# Recognizing a charged helical surface on ribosomal protein bL12

A surface that mixes charged side chains with exposed hydrocarbon poses a chemical problem: a binder must cover the nonpolar patches while compensating polar groups for the water they lose. Here an antibody Fv faces such a surface on an Ascomycota protein containing the C-terminal domain of large ribosomal subunit protein bL12.

Target sequence: MSFAAPSSGPSSSSAAAPPPAEEEEAAPAPAAKTLFTLKLESFEATSKPKIIKEVKSMLGLSLVDSKKFAESAPKVLREGVPKEEAEKMVKTFEALGGKVSME

Starting Fv: VH: EVQLVQSGAEVKKPGASVKVSCKASGYTLTYYAHHWVRQAPGQGLEWIGGIFVGIDIIKYRQKFQGRVTMTADTSTSTVYMELSSLRSEDTAVYYCARLDYYDSDDDDDDDGPVWGQGTLVTVSS VL: DVQVTQSPSSLSASVGDRVTITCRSSQSLDDDLGIKSLSWYLHKPGKAPQLLIYEVSNRASGVPDRFSGSGSGTDFTLTISSLQPEDFATYYCMQDLSQPITFGQGTKVEIK

Predicted starting complex, target first:
Amino acid sequence: MSFAAPSSGPSSSSAAAPPPAEEEEAAPAPAAKTLFTLKLESFEATSKPKIIKEVKSMLGLSLVDSKKFAESAPKVLREGVPKEEAEKMVKTFEALGGKVSME
Amino acid sequence: EVQLVQSGAEVKKPGASVKVSCKASGYTLTYYAHHWVRQAPGQGLEWIGGIFVGIDIIKYRQKFQGRVTMTADTSTSTVYMELSSLRSEDTAVYYCARLDYYDSDDDDDDDGPVWGQGTLVTVSS
Amino acid sequence: DVQVTQSPSSLSASVGDRVTITCRSSQSLDDDLGIKSLSWYLHKPGKAPQLLIYEVSNRASGVPDRFSGSGSGTDFTLTISSLQPEDFATYYCMQDLSQPITFGQGTKVEIK
């Protein structure tokens, strides 16, 4: 019975290197911040028509209801919005003179 | 792809109820208002009502008040319209729709309006 | 409620004709914010309605420039400058100033 010589040549780089204790991959907390609530906080008075038009287009409301919505700010626009989409909406409203928060 | 897909055709007797489903794909249901519009044979388009899940608003046209119920199931991305006490005059194609339209420079990929394919409901004695 | 009424209820026309459809609302759709709550739809049997014109005069994406809209107050017009074979359909105006949203009774455009 031939014995197999122990394979004593591990890859030479695998010897007892200290674990990279500090190279702990920071586990992101993606579940805690994957969805955001968008709220229309305020808008410049001169931007009111543009904000109302955007609300009307985005939410599919009548003009009267869109006016009531905007005039009720601060008011939630949407809940459960993914980060990238939420950031686009914030930019859209900021370009119109509105202020939208992501929470 | 953004779309609305409705349940299949239904045949009902007078006095019964019908519940039509409308499943949203390619977007989040609560971001937009959803409307129901019907067309009876030889007639024009008639708005029935709208459900605005994300802002907790439901509105019905007066003539349907008391007979129509609109609901949504966010877990299945589906809106529903139930019409009760059916009569022959309720024979129509029922559409669900998002009526919003963007003319934004931002070129958002979810431009409306979006219409379902329609559901024929036939009420026959 | 705001009602919208179309005229005519139907018309016959030939390819190449200029077609004009009017829509009258029971209340002014003018608004102090300059937002115009009148749209035009095209509807063919077996198809979903298709938006043509929004806010009185703006063509929706992909709509040919032979379609134009105009008007203010209570009086609005859809014009097709040179009718094409694919334009034979029923046309509806729609108001969304306030709910209930209402459509005109429709104008059927038929081939002569």

All structures and binding outcomes here are computed predictions, not measurements. Numbering runs sequentially along each chain. Binder residues are marked VH or VL, and unmarked residues belong to the target.

## The VL loops around Lys56 and Leu63

VL S37W replaces a serine that only grazes Lys56 and Leu63. Applied to the starting design, the swap is predicted to disfavor binding strongly. No reliable pose emerges, possibly because the indole cannot fit.

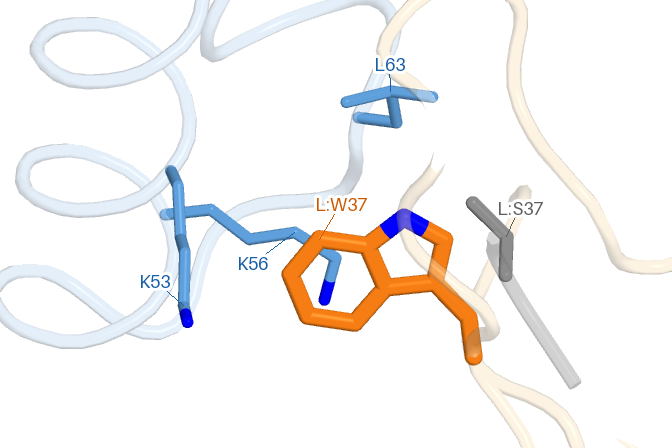
VL S37W beside Lys53, Lys56 and Leu63, with the old side chain gray, the new one orange and target residues blue. These views use one predicted model apiece and draw its polar contacts as dashes; the description keeps to bonds found in a majority of the models.

VH K59Y + VL D96V replaces the salt-bridge partners of Asp65 and Lys56, respectively; VL Asp96 also shares a backbone hydrogen bond with Leu63. The pair likely disfavors complex formation by a wide margin. The model settles on no dependable pose. Lost charge pairing is a plausible cause, though the swaps cannot be judged separately.

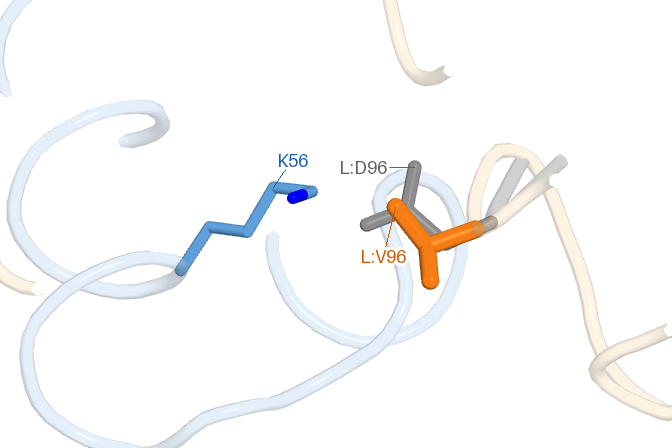
VL D96V beside Lys56.

VL D96Y changes only the partner of Lys56. This swap is expected to weaken the complex. The binding geometry becomes uncertain, but a bulky, neutral phenol is presumably a poor substitute for a carboxylate facing lysine.

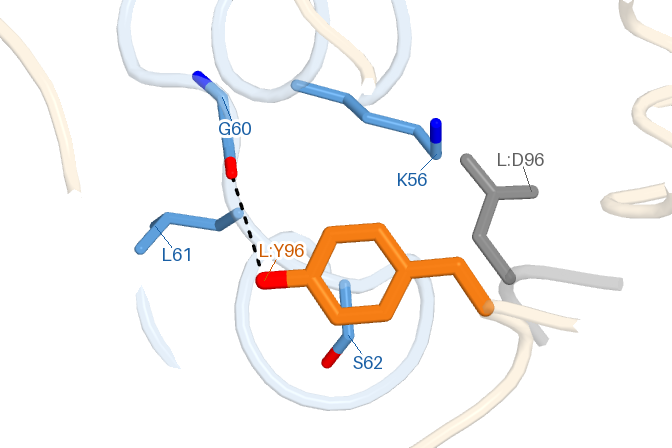
VL D96Y with Lys56, Gly60, Leu61 and Ser62.

VL D31G removes a side chain that rests against Leu63 and pairs with Lys67. By the model's reckoning, the variant binds more weakly than the current lead. It has no well-defined pose; glycine may sacrifice packing or loosen the loop.

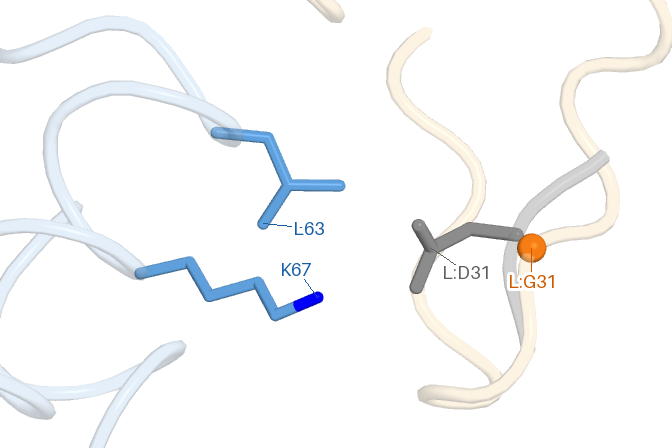
VL D31G with Leu63 and Lys67.

VL S37Y returns to the serine bordering Lys56 and Leu63. Its predicted effect on binding is strongly unfavorable. Again no convincing pose is found, suggesting too little room for an aromatic ring.

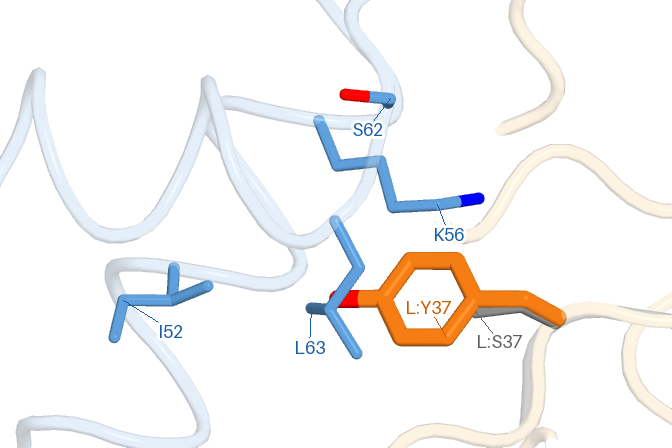
VL S37Y laid onto the earlier design's pose, with Ile52, Lys56, Ser62 and Leu63.

VL Q99D replaces a glutamine in marginal contact with Ser62 and Asp65. The calculation predicts stronger binding, and the variant becomes the current lead. The new carboxylate lies near Asp65, where repulsion would be expected, so the contacts do not explain the gain.

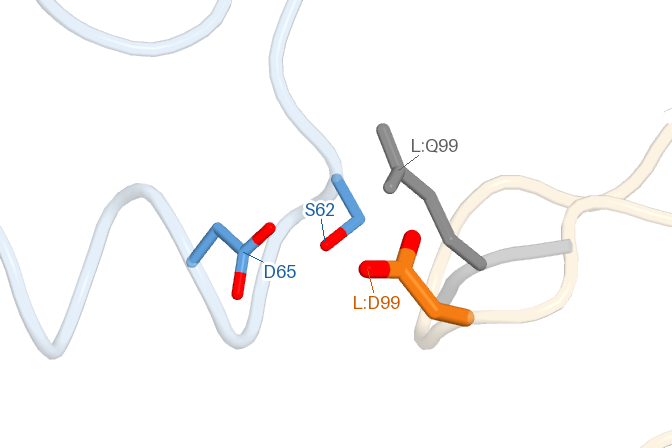
VL Q99D with Ser62 and Asp65.

## The Arg78 strand and the neighboring helices

In VH Y31R + VL D32G, the outgoing tyrosine lies against Arg78 and Val81 and hydrogen-bonds to the Gly80 backbone, while the aspartate pairs with Lys67. Applied to the current lead, the pair is roughly neutral in the model. VH Arg31 keeps the Gly80 bond and Arg78 packing and gains a salt bridge to Glu85. That gain may offset repulsion from Arg78 and the loss of Lys67 contacts at VL positions 32 and 33.

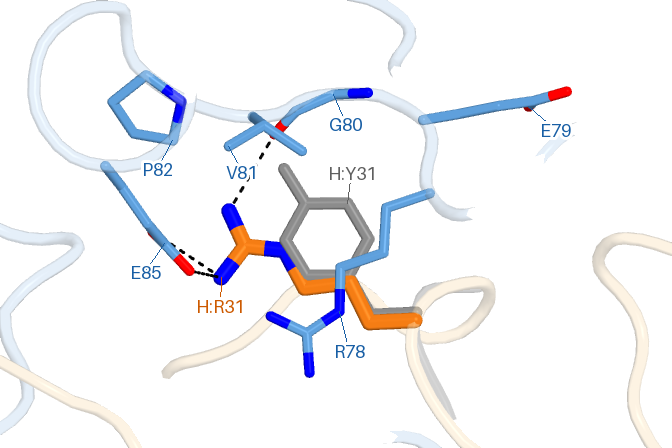
VH Y31R with Arg78, Gly80, Val81 and Glu85, the old binder laid onto the new pose.

VL I35M + VL L97M alters residues covering Leu63. The isoleucine also touches Ile52 and Lys53, and the leucine's backbone hydrogen-bonds to those of Leu63 and Val64. The swaps likely leave complex formation little affected. VL Met35 trades Ile52 for Lys56, and VL Met97 preserves the leucine's contacts. Flexible methionines seem adequate here, although VL Asp32 loses its salt bridge and VH Asp110 approaches the like-charged Glu85.

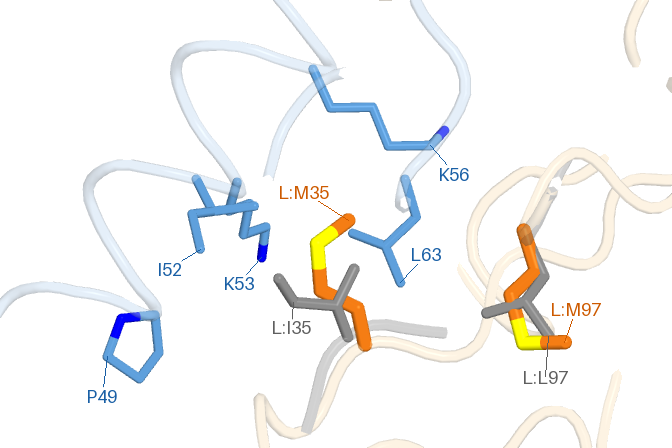
VL I35M + VL L97M with Pro49, Ile52, Lys53, Lys56 and Leu63.

VH Y32E + VL S37N replaces a tyrosine hydrogen-bonded to Arg78 and the serine near Lys56 and Leu63. The combination is expected to weaken the complex. Yet VH Glu32 forms a salt bridge with Arg78, VH Tyr31 gains a backbone hydrogen bond to it, and VL Asn37 meets Leu63. These contacts do not explain the loss, though crowding at VL 37 would fit the earlier variants.

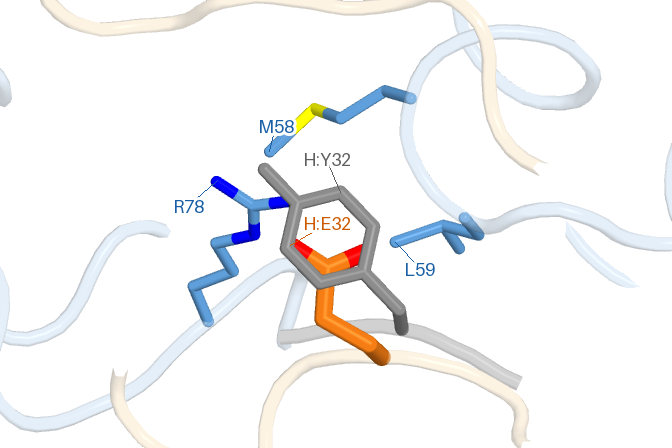
VH Y32E with Met58, Leu59 and Arg78.

VH Y101H + VL S37L changes the same serine and a tyrosine that brushes Ser57. The model rates this variant a weaker binder than the current lead. VH His101 gains a backbone hydrogen bond to Ser57, VL Leu37 presses against Lys56 and Leu63, and VH Ile57 reaches Leu61. However, VH Tyr102 loses Glu54 and VL Ile35 loses Ile52, perhaps because the larger leucine displaces the helices relative to these loops.

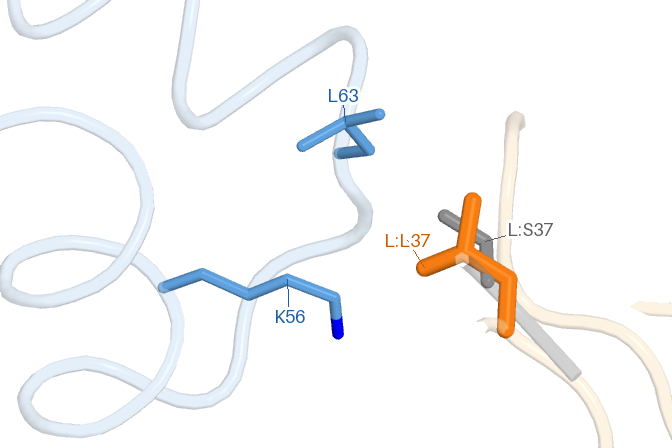
VL S37L with Lys56 and Leu63.

VH Y32F removes the hydroxyl from the tyrosine that hydrogen-bonds to Arg78. Its computed effect is essentially null. The ring only skims Met58, Leu59 and Arg78, suggesting that the hydrogen bond contributes little.

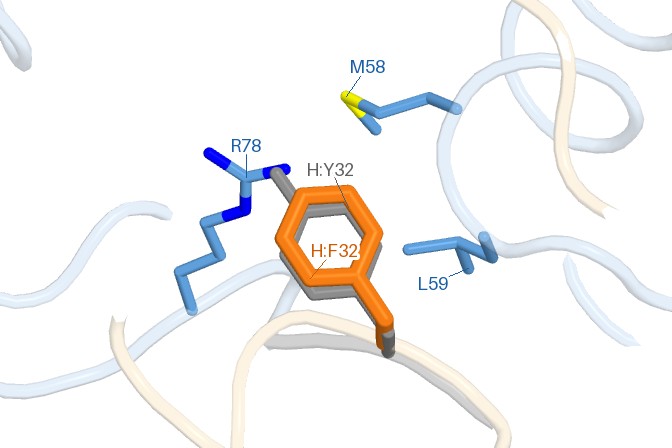
VH Y32F with Met58, Leu59 and Arg78.

## The rim at Lys67 and Lys88

VL D31L revisits the aspartate touching Leu63 and paired with Lys67. Binding is predicted to stay about the same. The pose shifts and leucine covers Leu63 and Val64. VL Asp32 loses Lys67, VL Leu33 leaves Pro49, and VH Lys59 moves away from the like-charged Lys68. Set beside the glycine variant, this suggests that having a side chain to pack matters more here than charge.

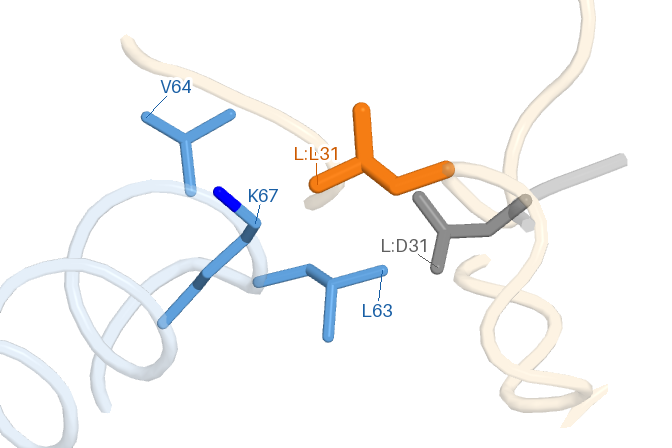
VL D31L with Leu63, Val64 and Lys67.

VH D106S replaces the salt-bridge partner of Lys88. Applied to the current lead, it is modelled as about neutral. Serine finds no lasting contact, and VH Tyr102 loses Glu54. The ion pair may be worth little because water competes for both charges.

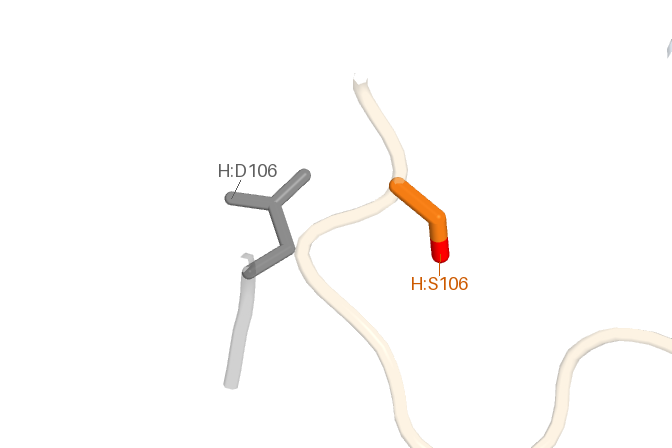
VH D106S, the old binder laid onto the new pose, with no target residue near enough to draw.

## The turn around Gly60

VH Y32Q + VH D100N replaces the tyrosine bonded to Arg78 and an aspartate loosely adjoining Ser57 through Gly60. The pair likely favors complex formation, and joins VL Q99D in the current lead. VH Gln32 lies against Arg78, while VH Asn100 hydrogen-bonds to the Met58 and Gly60 backbone. Nearby, VH Thr30 bonds to Glu79, VH Tyr31 trades Gly80 and Val81 for Val76 and Glu79, and VH Ile55 leaves Phe69. Unlike a carboxylate, an amide can donate hydrogen bonds to backbone carbonyls, which may help, but neither swap is tested alone.

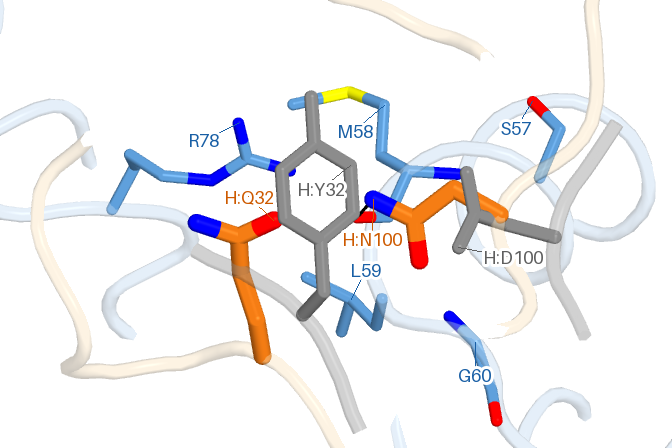
VH Y32Q + VH D100N with Ser57, Met58, Leu59, Gly60 and Arg78.

VH F52H changes a ring nestled against Leu59, Leu61 and Phe69. By the model's reckoning the variant is a stronger binder, and it becomes the current lead. Histidine keeps only the Leu59 contact, but VH Ile55 regains Phe69. VH Tyr31 returns to Val81 as the recent Val76 and Glu79 contacts disappear. The smaller ring may let its neighbors settle more comfortably.

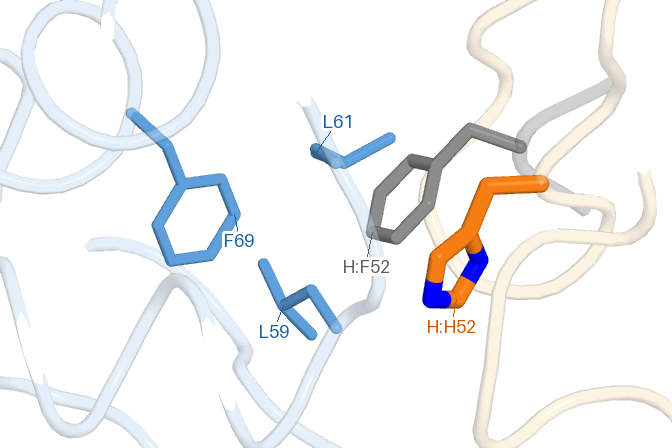
VH F52H with Leu59, Leu61 and Phe69.

## The Leu63 helix and its flanking charges

VH K59Q + VL D99H replaces the lysine paired with Asp65 and the aspartate close to that same residue. The predicted effect is unfavorable. VH Gln59 hydrogen-bonds to Asp65, and VL His99 touches Ser62. Elsewhere, VH His52 bonds to the Leu59 backbone, VH Ile55 meets Leu61 and VH Tyr102 bonds to Glu54. The lost salt bridge may outweigh these additions, although either swap could be responsible.

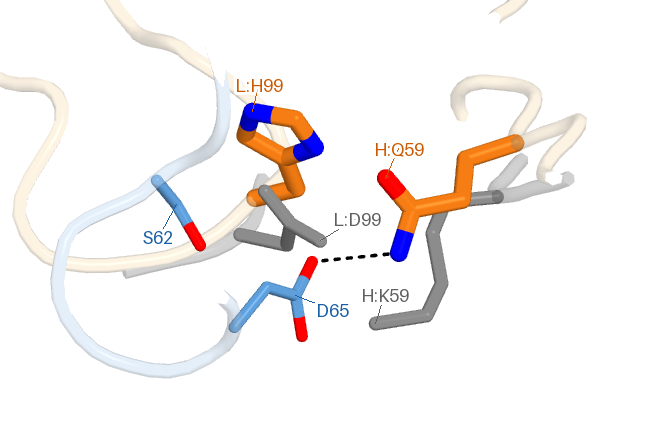
VH K59Q + VL D99H with Ser62 and Asp65.

VH Y101W + VL D96A changes a tyrosine now lacking steady contact and the aspartate paired with Lys56. The calculation predicts weaker binding. Tryptophan merely grazes Ser57, while alanine keeps the backbone bond to Leu63 but loses the salt bridge. That loss is the likeliest cause, since every variant lacking this carboxylate fares worse.

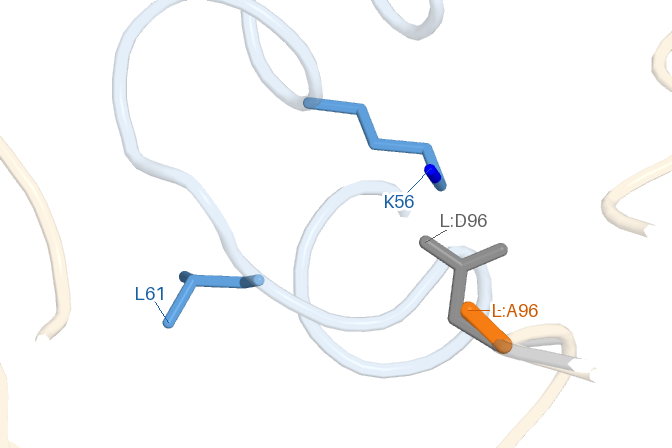
VL D96A with Lys56 and Leu61.

VL L97I alters the leucine that covers Leu63 and bonds to the Leu63 and Val64 backbone. Applied to the current lead, it is predicted to be about neutral and is not kept. The packing disappears while the hydrogen bonds persist, suggesting that this position works mainly through its backbone.

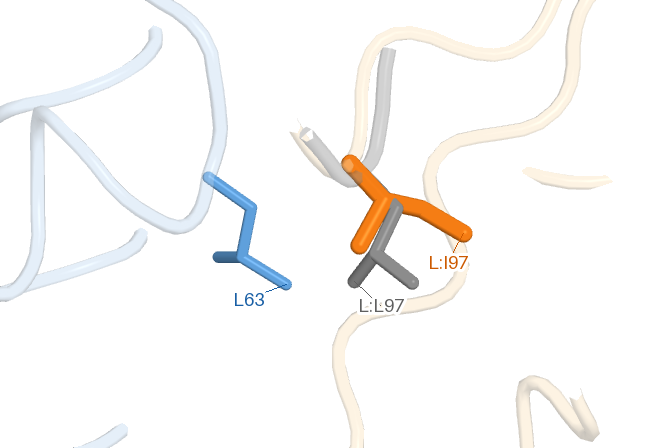
VL L97I beside Leu63.

## The whole interface

The best design carries VH Y32Q + VH F52H + VH D100N + VL Q99D and is predicted to bind far better than the start.

Final Fv: VH: EVQLVQSGAEVKKPGASVKVSCKASGYTLTYQAHHWVRQAPGQGLEWIGGIHVGIDIIKYRQKFQGRVTMTADTSTSTVYMELSSLRSEDTAVYYCARLNYYDSDDDDDDDGPVWGQGTLVTVSS VL: DVQVTQSPSSLSASVGDRVTITCRSSQSLDDDLGIKSLSWYLHKPGKAPQLLIYEVSNRASGVPDRFSGSGSGTDFTLTISSLQPEDFATYYCMQDLSDPITFGQGTKVEIK

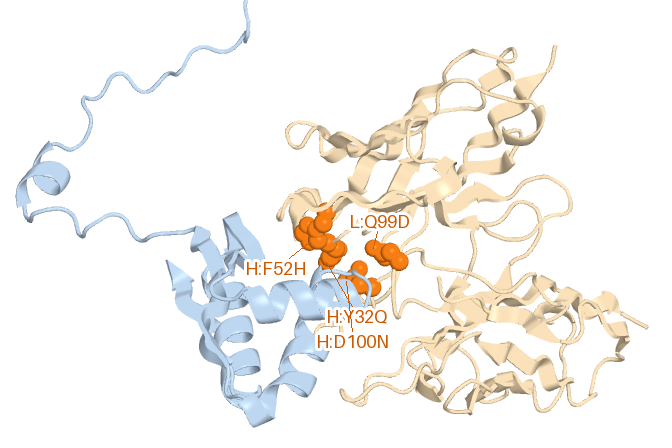
The final complex, with the target pale blue, the binder pale orange and side chains that differ from the start as orange spheres.

The predictions favor a binder that combines central charge pairs with backbone recognition. The best-supported pair is VL Asp96 with Lys56. VH Lys59 with Asp65 also appears worth keeping, while VL Glu55 with Lys53 is present but untested. VH Ala33, VH His35, VL Asp96 and VL Leu97 hydrogen-bond to the target backbone between Leu59 and Val64, and nonpolar side chains at VL 33 and 35 cover the adjoining helix.

They also favor histidine at VH 52, amides at VH 32 and 100 taken together, and, for unclear reasons, aspartate at VL 99. Salt bridges to Lys67 and Lys88 appear dispensable. The changes to avoid are glycine at VL 31, removal of the charges at VL 96 and VH 59, and enlargement of VL Ser37, especially to an aromatic residue.